# Nanobody mutants against phosphoribosylpyrophosphate synthetase

The target is phosphoribosylpyrophosphate synthetase from Bacteroidota: MKSYDTLSEAINDMTSRGYEHDFQIENDYIKSSKGIKLGPKEFEIIEIHRFEGMSSTDDNEILFVIESNDGTKGYIIDAYGVYGDNISPELLTKFKEKY

The starting nanobody, numbered sequentially along its chain: DVQLVESGGGLVQPGGSLRLSCAASGDTSYIKLMGWYRQAPGKQRELVATIDNDGDASYADSVKGRFTISRDNAKNTVYLQMNSLRPEDTAVYYCNALEIRRGGGTRWYWGQGTLVTVSS

Here is the predicted structure of the unmutated complex.
Amino acid sequence: MKSYDTLSEAINDMTSRGYEHDFQIENDYIKSSKGIKLGPKEFEIIEIHRFEGMSSTDDNEILFVIESNDGTKGYIIDAYGVYGDNISPELLTKFKEKY
Amino acid sequence: DVQLVESGGGLVQPGGSLRLSCAASGDTSYIKLMGWYRQAPGKQRELVATIDNDGDASYADSVKGRFTISRDNAKNTVYLQMNSLRPEDTAVYYCNALEIRRGGGTRWYWGQGTLVTVSS
């Protein structure tokens, strides 16, 4: 399991390891900048990396390493433990269990 | 809400140097990381370098020791100093930026690119 000190280091290594797709969380699915959409049952979170802020009030970032059932490889970067109101329960549960 | 404009590309001989600039404008207060990517003809876009808000940088193995990414926070600008250029560095270079908002997720912004040609 790799460990990263910074978000920059992690993103660089994701690309070198073939995890090229930059997914973001939407209501019912995750979506890459290239338009690939994966529902909650179509991918697994295989690694989690945390990055702490400079103070107790700073947002922490988390990077989820993602693999889909069909072999799509990517990652999600998000603010630690904070989601909007418009996330489906199934998708929320998938990420909440990993915090 | 964020626009990125690259500049500084051009024609240079092998062994030469160029400095690329990427100026960010708009609502940049949530930008957490900026980077440089490149795409050569017929190839996929590849990561070159990234830098976060604290100035921590990372580089692809192919450019380590030759390229340096830096940031001027007062100008909302990142730079890529490219030294010891090789023909295989020929590509369109794109700047990008990662926006992270609490509760709002992430968004990537991309510039239009600047061409670097390394040729005799």
């Amino acid at each position: 399991m790799k460990s990263y000190d910074t978000l920059s280091e992690a993103i660089n290594d994701m690309t070198s390891r073939g995890y090229e797709h930059d997914f973001q969380i939407e209501n019912d699915y995750i979506k890459s900048s290239k338009g690939i959409k994966l529902g909650p049952k179509e991918f697994e979170i295989i690694e989690i990396h945390r990055f702490e802020g400079m103070s107790s009030t700073d947002d922490n970032e988390i990077l989820f390493v993602i693999e889909s059932n069909d072999g799509t490889k990517g990652y999600i970067i998000d603010a630690y433990g904070v989601y909007g109101d418009n996330i489906s329960p199934e998708l929320l549960t998938k990420f909440k269990e990993k915090y | 809400d964020v626009q990125l404009v690259e500049s500084g590309g051009g024609l240079v001989q092998p062994g030469g140097s160029l400095r690329l600039s990427c100026a960010a404008s708009g609502d940049t207060s949530y930008i957490k990381l900026m980077g440089w990517y490149r795409q050569a003809p017929g190839k996929q876009r590849e990561l070159v370098a990234t830098i976060d808000n604290d100035g921590d940088a990372s580089y692809a193995d192919s450019v380590k020791g030759r390229f340096t990414i830096s940031r001027d926070n007062a100008k909302n600008t990142v730079y890529l100093q490219m030294n010891s250029l090789r023909p295989e560095d020929t590509a369109v270079y794109y700047c990008n930026a990662l926006e992270i908002r609490r509760g709002g997720g992430t968004r990537w912004y991309w510039g239009q690119g600047t061409l670097v040609t390394v040729s005799s």

All structures and binding changes here are computational predictions, not measurements.

## CDR1, CDR2 and the target's helix

Problem: Is predicted binding better after the nanobody mutations L33V, T50Y, I51N and R102N, or not?

Solution: Not. It's predicted to be worse, and the starting design stays the running best. L33 normally rests against the target's L7, S8 and I11, while T50 hydrogen-bonds to the backbone of S8. Tyrosine may be too bulky there, but the mutant has no reliable pose, and no single mutation can be blamed.

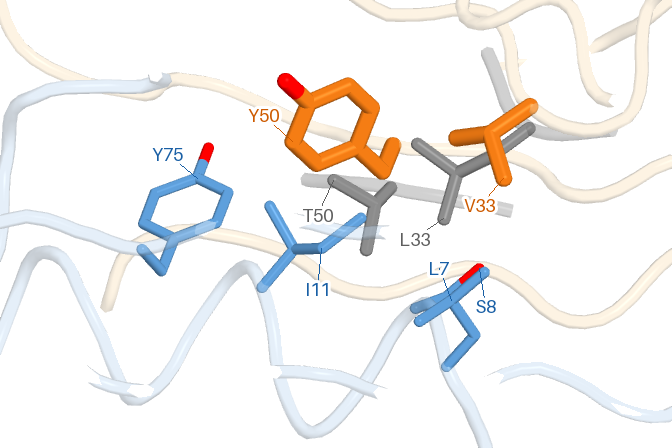
L33V and T50Y near the target's L7, S8, I11 and Y75, with old side chains gray, new ones orange and target residues blue. Throughout, dashed lines are the polar contacts of just the one model drawn; the discussion ignores those that don't recur across predictions.

Problem: Would ordering S58L give me a better predicted binder than I have now?

Solution: No, an equivalent one is expected. In CDR2, S58 touches the target's S8 and N12 and hydrogen-bonds to the backbone of E9. Leucine replaces that bond with nonpolar contact along the same stretch. Gains and losses elsewhere seem to cancel, and serine stays.

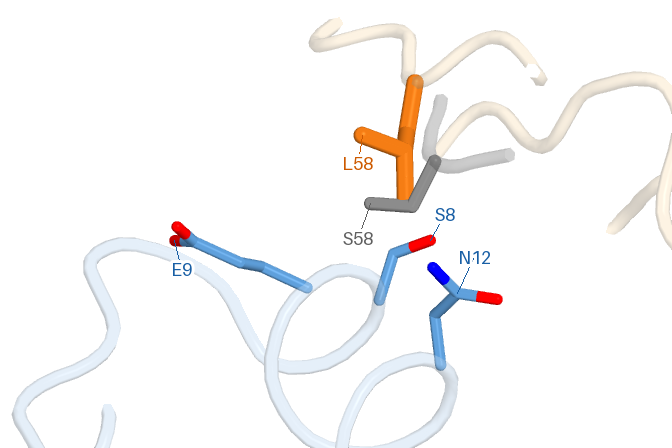
S58L beside the target's S8, E9 and N12.

Problem: True or false: the I51L, S58T, Y59W mutant is predicted to outbind the running best.

Solution: False, the two are predicted to tie. T58 lies against the target's S8, E9 and N12 without serine's hydrogen bond, and W59 loses tyrosine's backbone bond to N12. Position 51 hardly reaches the target either way. These bonds appear dispensable, but nothing is carried forward.

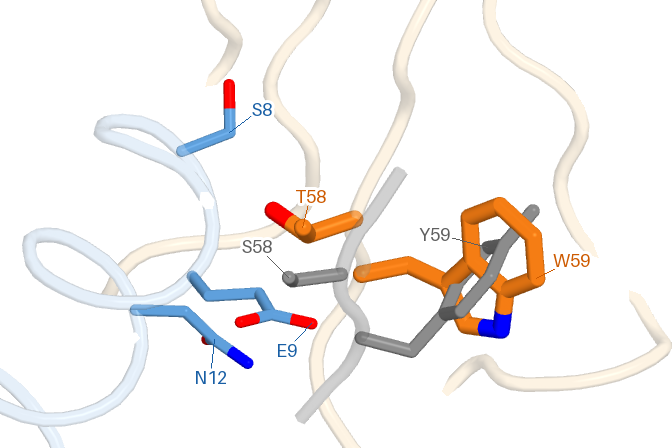
S58T and Y59W with the target's S8, E9 and N12.

Problem: Is predicted binding better after L33V alone?

Solution: Not better; the prediction is about unchanged, so leucine stays. The shorter valine in CDR1 loses touch with the target's S8 but still meets the hydrophobic L7 and I11. The first mutant's setback therefore probably involves its other mutations.

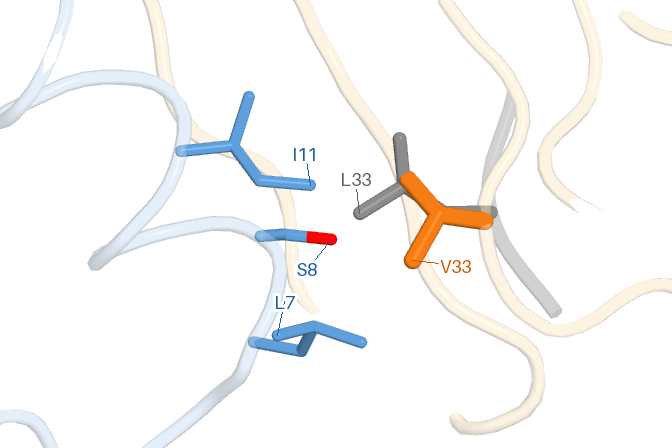
L33V against the target's L7, S8 and I11.

Problem: Would ordering S58I give me a better predicted binder?

Solution: No, a worse one is expected, and it is set aside. Isoleucine cannot make serine's hydrogen bond to the target's E9, but neither can the tolerated leucine. Bulk combined with branching near the backbone may fit the helix poorly, though no dependable pose confirms this.

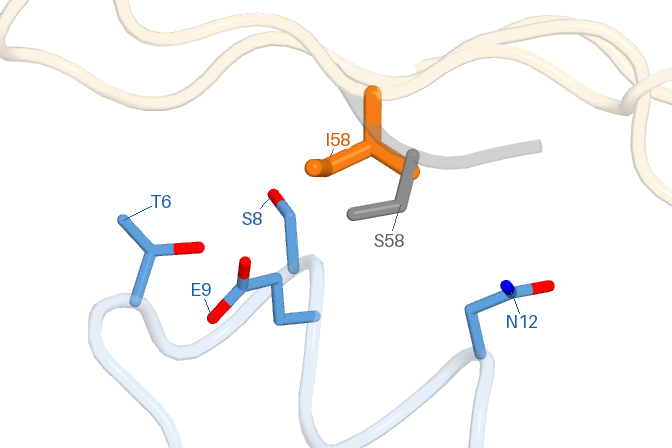
S58I near the target's T6, S8, E9 and N12.

Problem: True or false: the L33H, I51M, R107P mutant is predicted to outperform the running best in binding.

Solution: False, it is predicted to underperform and is dropped. I51 and R107 only graze the target, whereas L33 covers its L7, S8 and I11. Polar histidine may suit that patch badly, or proline may distort CDR3. With the pose uncertain, the cause stays open.

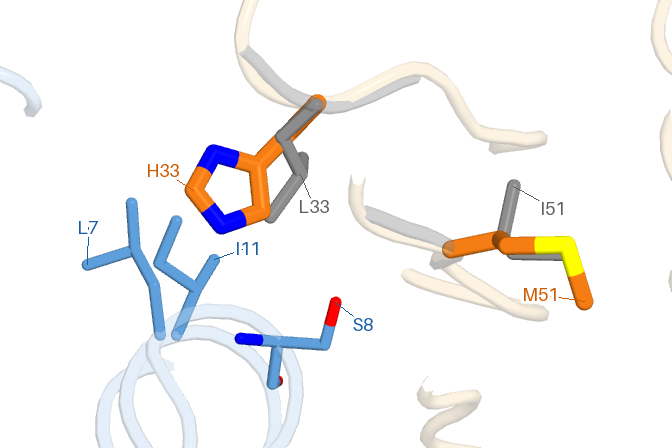
L33H and I51M, laid onto the earlier design's pose, near the target's L7, S8 and I11.

## CDR3 and the neighbouring loops

Problem: Is predicted binding better after R107H, or not?

Solution: Not better; it's predicted to be about the same, and arginine stays. R107 only brushes the target's Q24, so there may be little to lose. The mutant's pose is unreliable, however, which makes the tie doubtful.

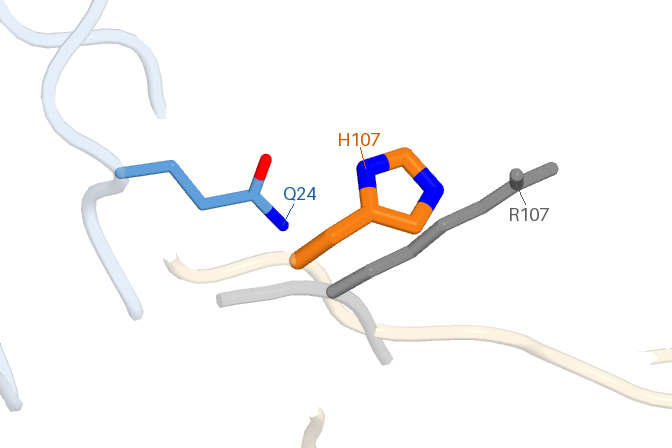
R107H beside the target's Q24.

Problem: Would ordering W108K give me a better predicted binder than I have now?

Solution: No, the prediction is a worse binder, so tryptophan stays. Its broad ring lies against the target's I11 and D22. Lysine could in principle pair with D22, but no trustworthy pose emerges, suggesting that the ring's surface matters more than an opposite charge.

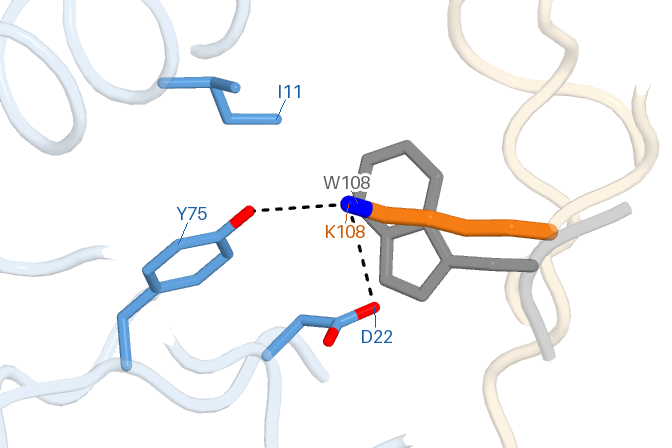
W108K near the target's I11, D22 and Y75.

Problem: True or false: L33R is predicted to bind better than the running best.

Solution: False, it is expected to bind worse and is dropped. The mutation puts a long, charged side chain where leucine meets the target's L7 and I11. The pose is unresolved, but since valine is tolerated, the site seems to prefer something compact and nonpolar.

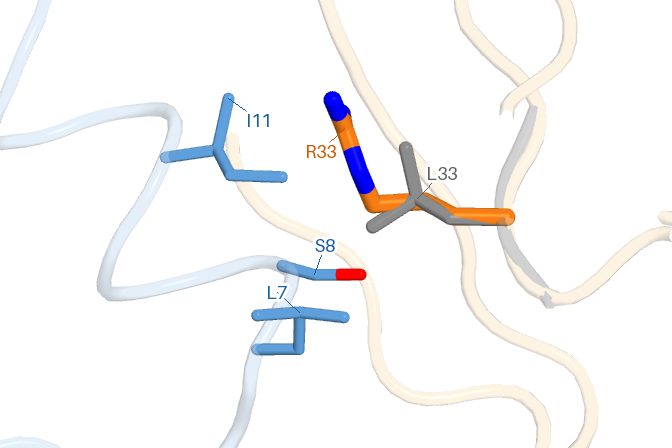
L33R, laid onto the earlier design's pose, by the target's L7, S8 and I11.

Problem: Is predicted binding better after S58Q, R102K and W108Y?

Solution: Not better; it's predicted to be level, and the starting design remains the running best. Q58 follows the helix without serine's hydrogen bond. K102 trades arginine's contact with the target's D59 for a salt bridge to its D58 and contact with V82. Y108 leaves the target's I11 but meets D22 and Q24, so another aromatic ring seems acceptable in this combination.

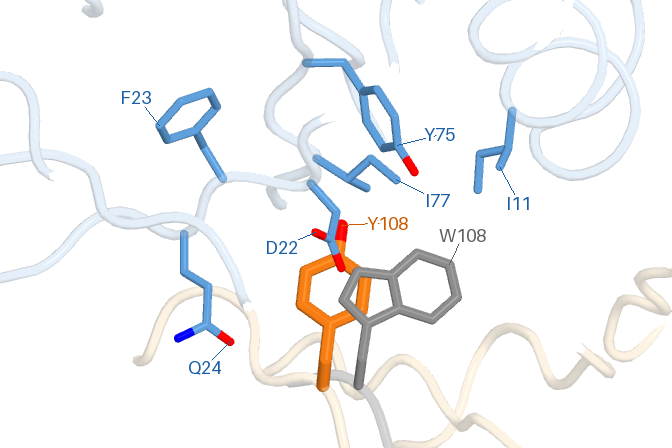
W108Y among the target's I11, D22, F23, Q24, Y75 and I77.

Problem: Would ordering D52N, S58T, I100F and G103S together give me a better predicted binder?

Solution: No, a worse one is expected, and none is kept. D52 and I100 touch the target only lightly, while G103 bonds backbone to backbone with its G84. Phenylalanine might crowd the target's strands, or serine might restrict the loop, but there is no credible pose to tell from.

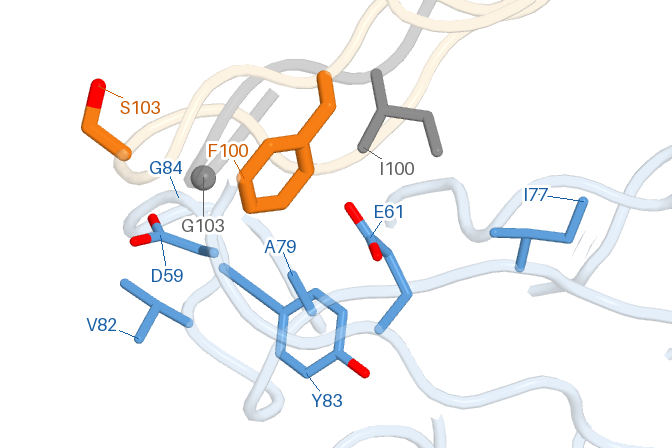
I100F and G103S near the target's E61, I77, A79, V82 and G84.

## CDR2, CDR3 and the target's strands

Problem: True or false: the D56N, Y59N, G103H mutant is predicted to outbind the running best.

Solution: True, it is predicted to bind better and becomes the running best. N56 keeps aspartate's contact with the target's T6 and backbone bond to S8, N59 keeps the backbone bond to N12, and H103 loses the one to G84. These contacts do not explain the gain. Removing a negative charge near an acidic target may help, but no mutation is tested alone.

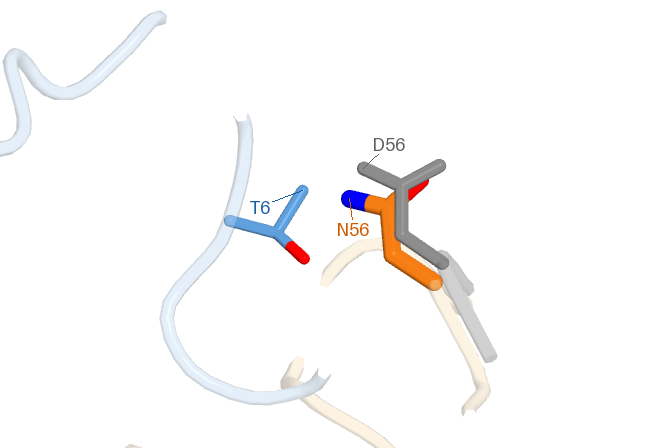
D56N beside the target's T6.

Problem: Is predicted binding better after T106Y, or not?

Solution: Better, yes, by a large predicted margin, and this mutant is the new running best. In CDR3, T106 touches the target's I77 and hydrogen-bonds to its backbone. Tyrosine reaches much further, lying across the strand residues D22, F23, Q24, Y75, I76 and I77. It hydrogen-bonds to the backbone of D22, F23 and Y75, while its own backbone bonds to Q24. A broad ring with a polar tip seems to suit a site offering both packing surface and available backbone groups.

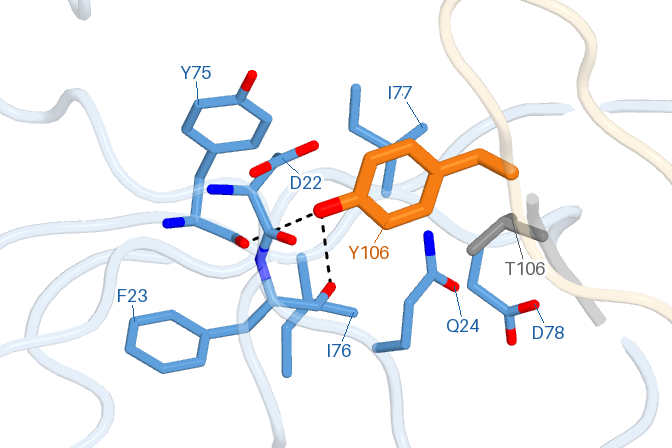
T106Y among the target's D22, F23, Q24, Y75, I76 and I77.

Problem: Would ordering I100S give me a better predicted binder than I have now?

Solution: No, a far worse one is expected, so isoleucine stays. In the running best, I100 sits against the target's E61, I77 and A79. Small, polar serine probably leaves this largely hydrophobic patch uncovered, and the mutant has no convincing pose.

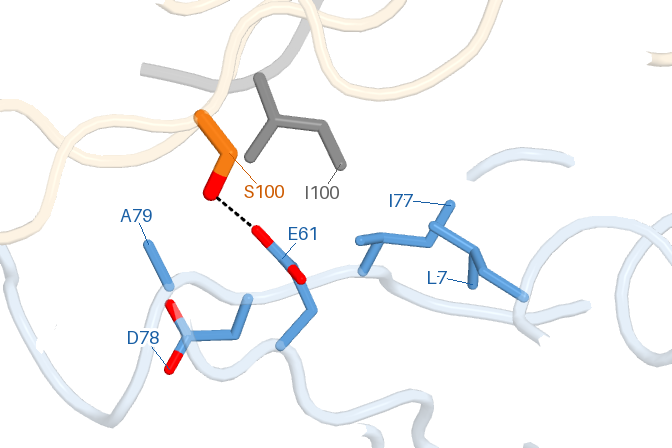
I100S near the target's E61, I77 and A79.

Problem: True or false: the S58A, E99D, H103G, G104E mutant is predicted to outperform the running best in binding.

Solution: True, it is predicted to outperform it, and these mutations are carried forward. A58 still fits against the target's S8 and N12, though serine's hydrogen bonds to S8 and E9 are gone. Position 103 returns to glycine and only skims the target's V82, while positions 99 and 104 make no lasting contact before or after. The contacts offer no clear reason for the gain.

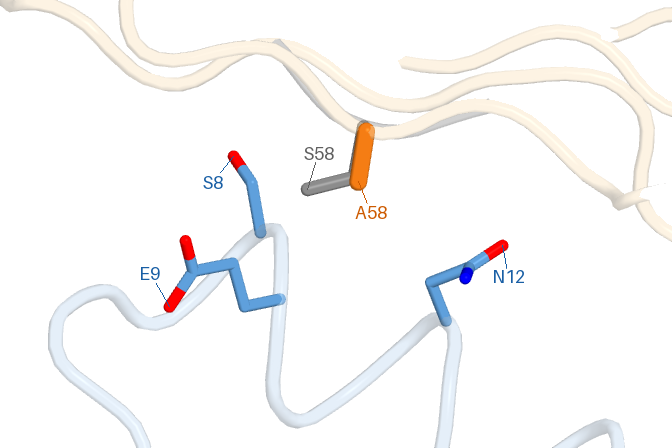
S58A beside the target's S8, E9 and N12.

## Across the helix and strands

Problem: Is predicted binding better after I51V, D52K and N59Y?

Solution: No. It's predicted to be far worse, and the mutant is dropped. Positions 51 and 59 remain marginal contacts. K52 gains a salt bridge to the target's E61 but loses aspartate's backbone bond to S8. That may be a poor trade, though D52K is not isolated; a new charge pair evidently guarantees nothing.

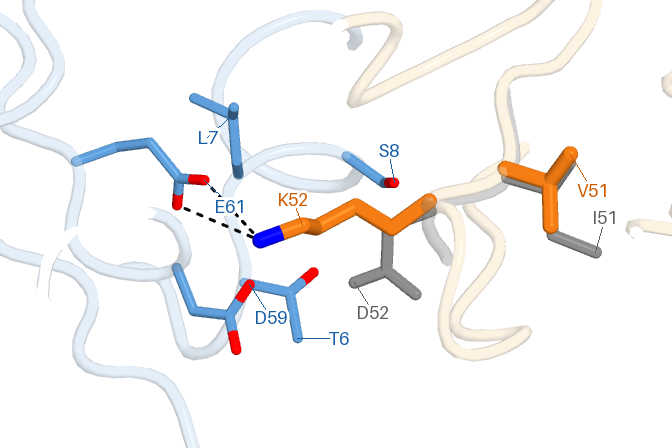
D52K and I51V near the target's T6, L7, S8, D59 and E61.

Problem: Would ordering I100L, R102H, G103L and Y106F give me a better predicted binder?

Solution: No, the prediction is a far worse binder, and none is kept. L100 covers the same target residues as isoleucine, and positions 102 and 103 contribute little contact. F106 retains the ring's packing but, lacking a hydroxyl, loses the bonds to the backbone of the target's D22, F23 and Y75. That is the likeliest cause, although the other mutations may contribute.

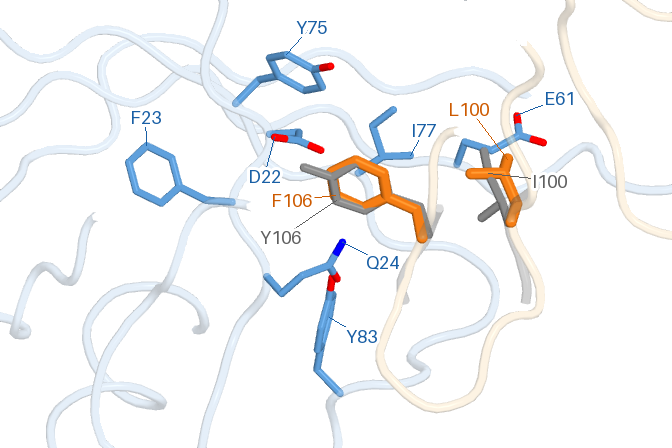
Y106F and I100L with the target's D22, F23, Q24, E61, Y75 and I77.

Problem: True or false: the L33E, I100T, R101S mutant is predicted to outbind the running best.

Solution: False, it is predicted to fall far short and is dropped. E33 adds hydrogen bonds to the target's L7 and S8, but T100 keeps only A79 of isoleucine's partners, and S101 loses arginine's faint contact. The pose shifts, bringing the nanobody's D54 near the like-charged target D59. Polar replacements at nonpolar sites probably cost more than the new bonds return.

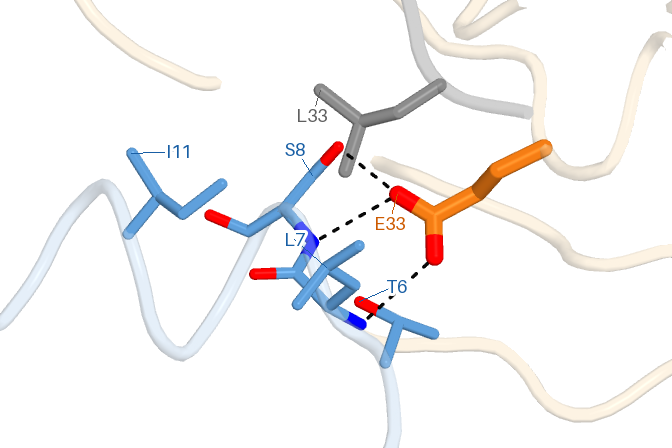
L33E beside the target's T6, L7, S8 and I11.

Problem: Is predicted binding better after L33I, T50E, D54L and R102I, or not?

Solution: Not. It's predicted to be far worse, so the running best stands. I33 keeps leucine's contacts, and I102 settles against the target's A79. However, E50 swaps threonine's bond to the backbone of the target's S8 for one to N12, and L54 loses contact with the target's M54. The pose shifts and other CDR2 contacts disappear, suggesting a disturbed grip on the helix.

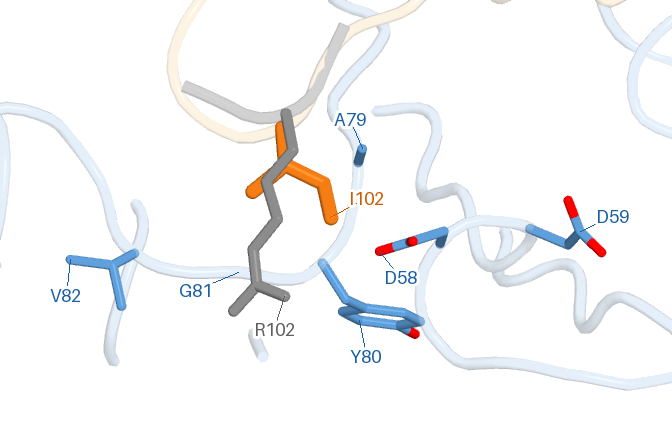
R102I near the target's D58, D59, A79, Y80 and V82.

## What the target wants

The overall best design carries D56N, S58A, Y59N, E99D, G104E and T106Y: DVQLVESGGGLVQPGGSLRLSCAASGDTSYIKLMGWYRQAPGKQRELVATIDNDGNAANADSVKGRFTISRDNAKNTVYLQMNSLRPEDTAVYYCNALDIRRGEGYRWYWGQGTLVTVSS

It is predicted to bind far better than the start, with moderate confidence in the modelled interface.

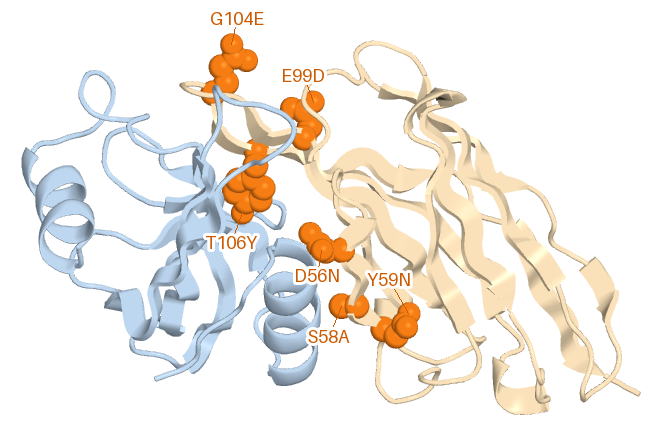
The whole final complex, with the target pale blue, the nanobody pale orange and side chains that differ from the start as orange spheres.

On the target's strands, the predictions favor tyrosine at nanobody position 106, its ring lying across D22 to Q24 and Y75 to I77 and its hydroxyl reaching the backbone. Beside it they favor hydrophobic I100 over the target's E61, I77 and A79, and an aromatic residue at 108. The nanobody's L98, never varied, also rests on I77.

At the target's helix, they favor a compact nonpolar residue at nanobody position 33 and keeping T50, D52 and N56, which hydrogen-bond with the target's S8. Position 58 accepts several side chains and is alanine in the best design.

The predictions argue against arginine at 33, isoleucine at 58, serine at 100 and lysine at 108. Less certainly, because these come in combinations, they discourage enlarging T50, reversing the charge at 52 and removing the hydroxyl of Y106.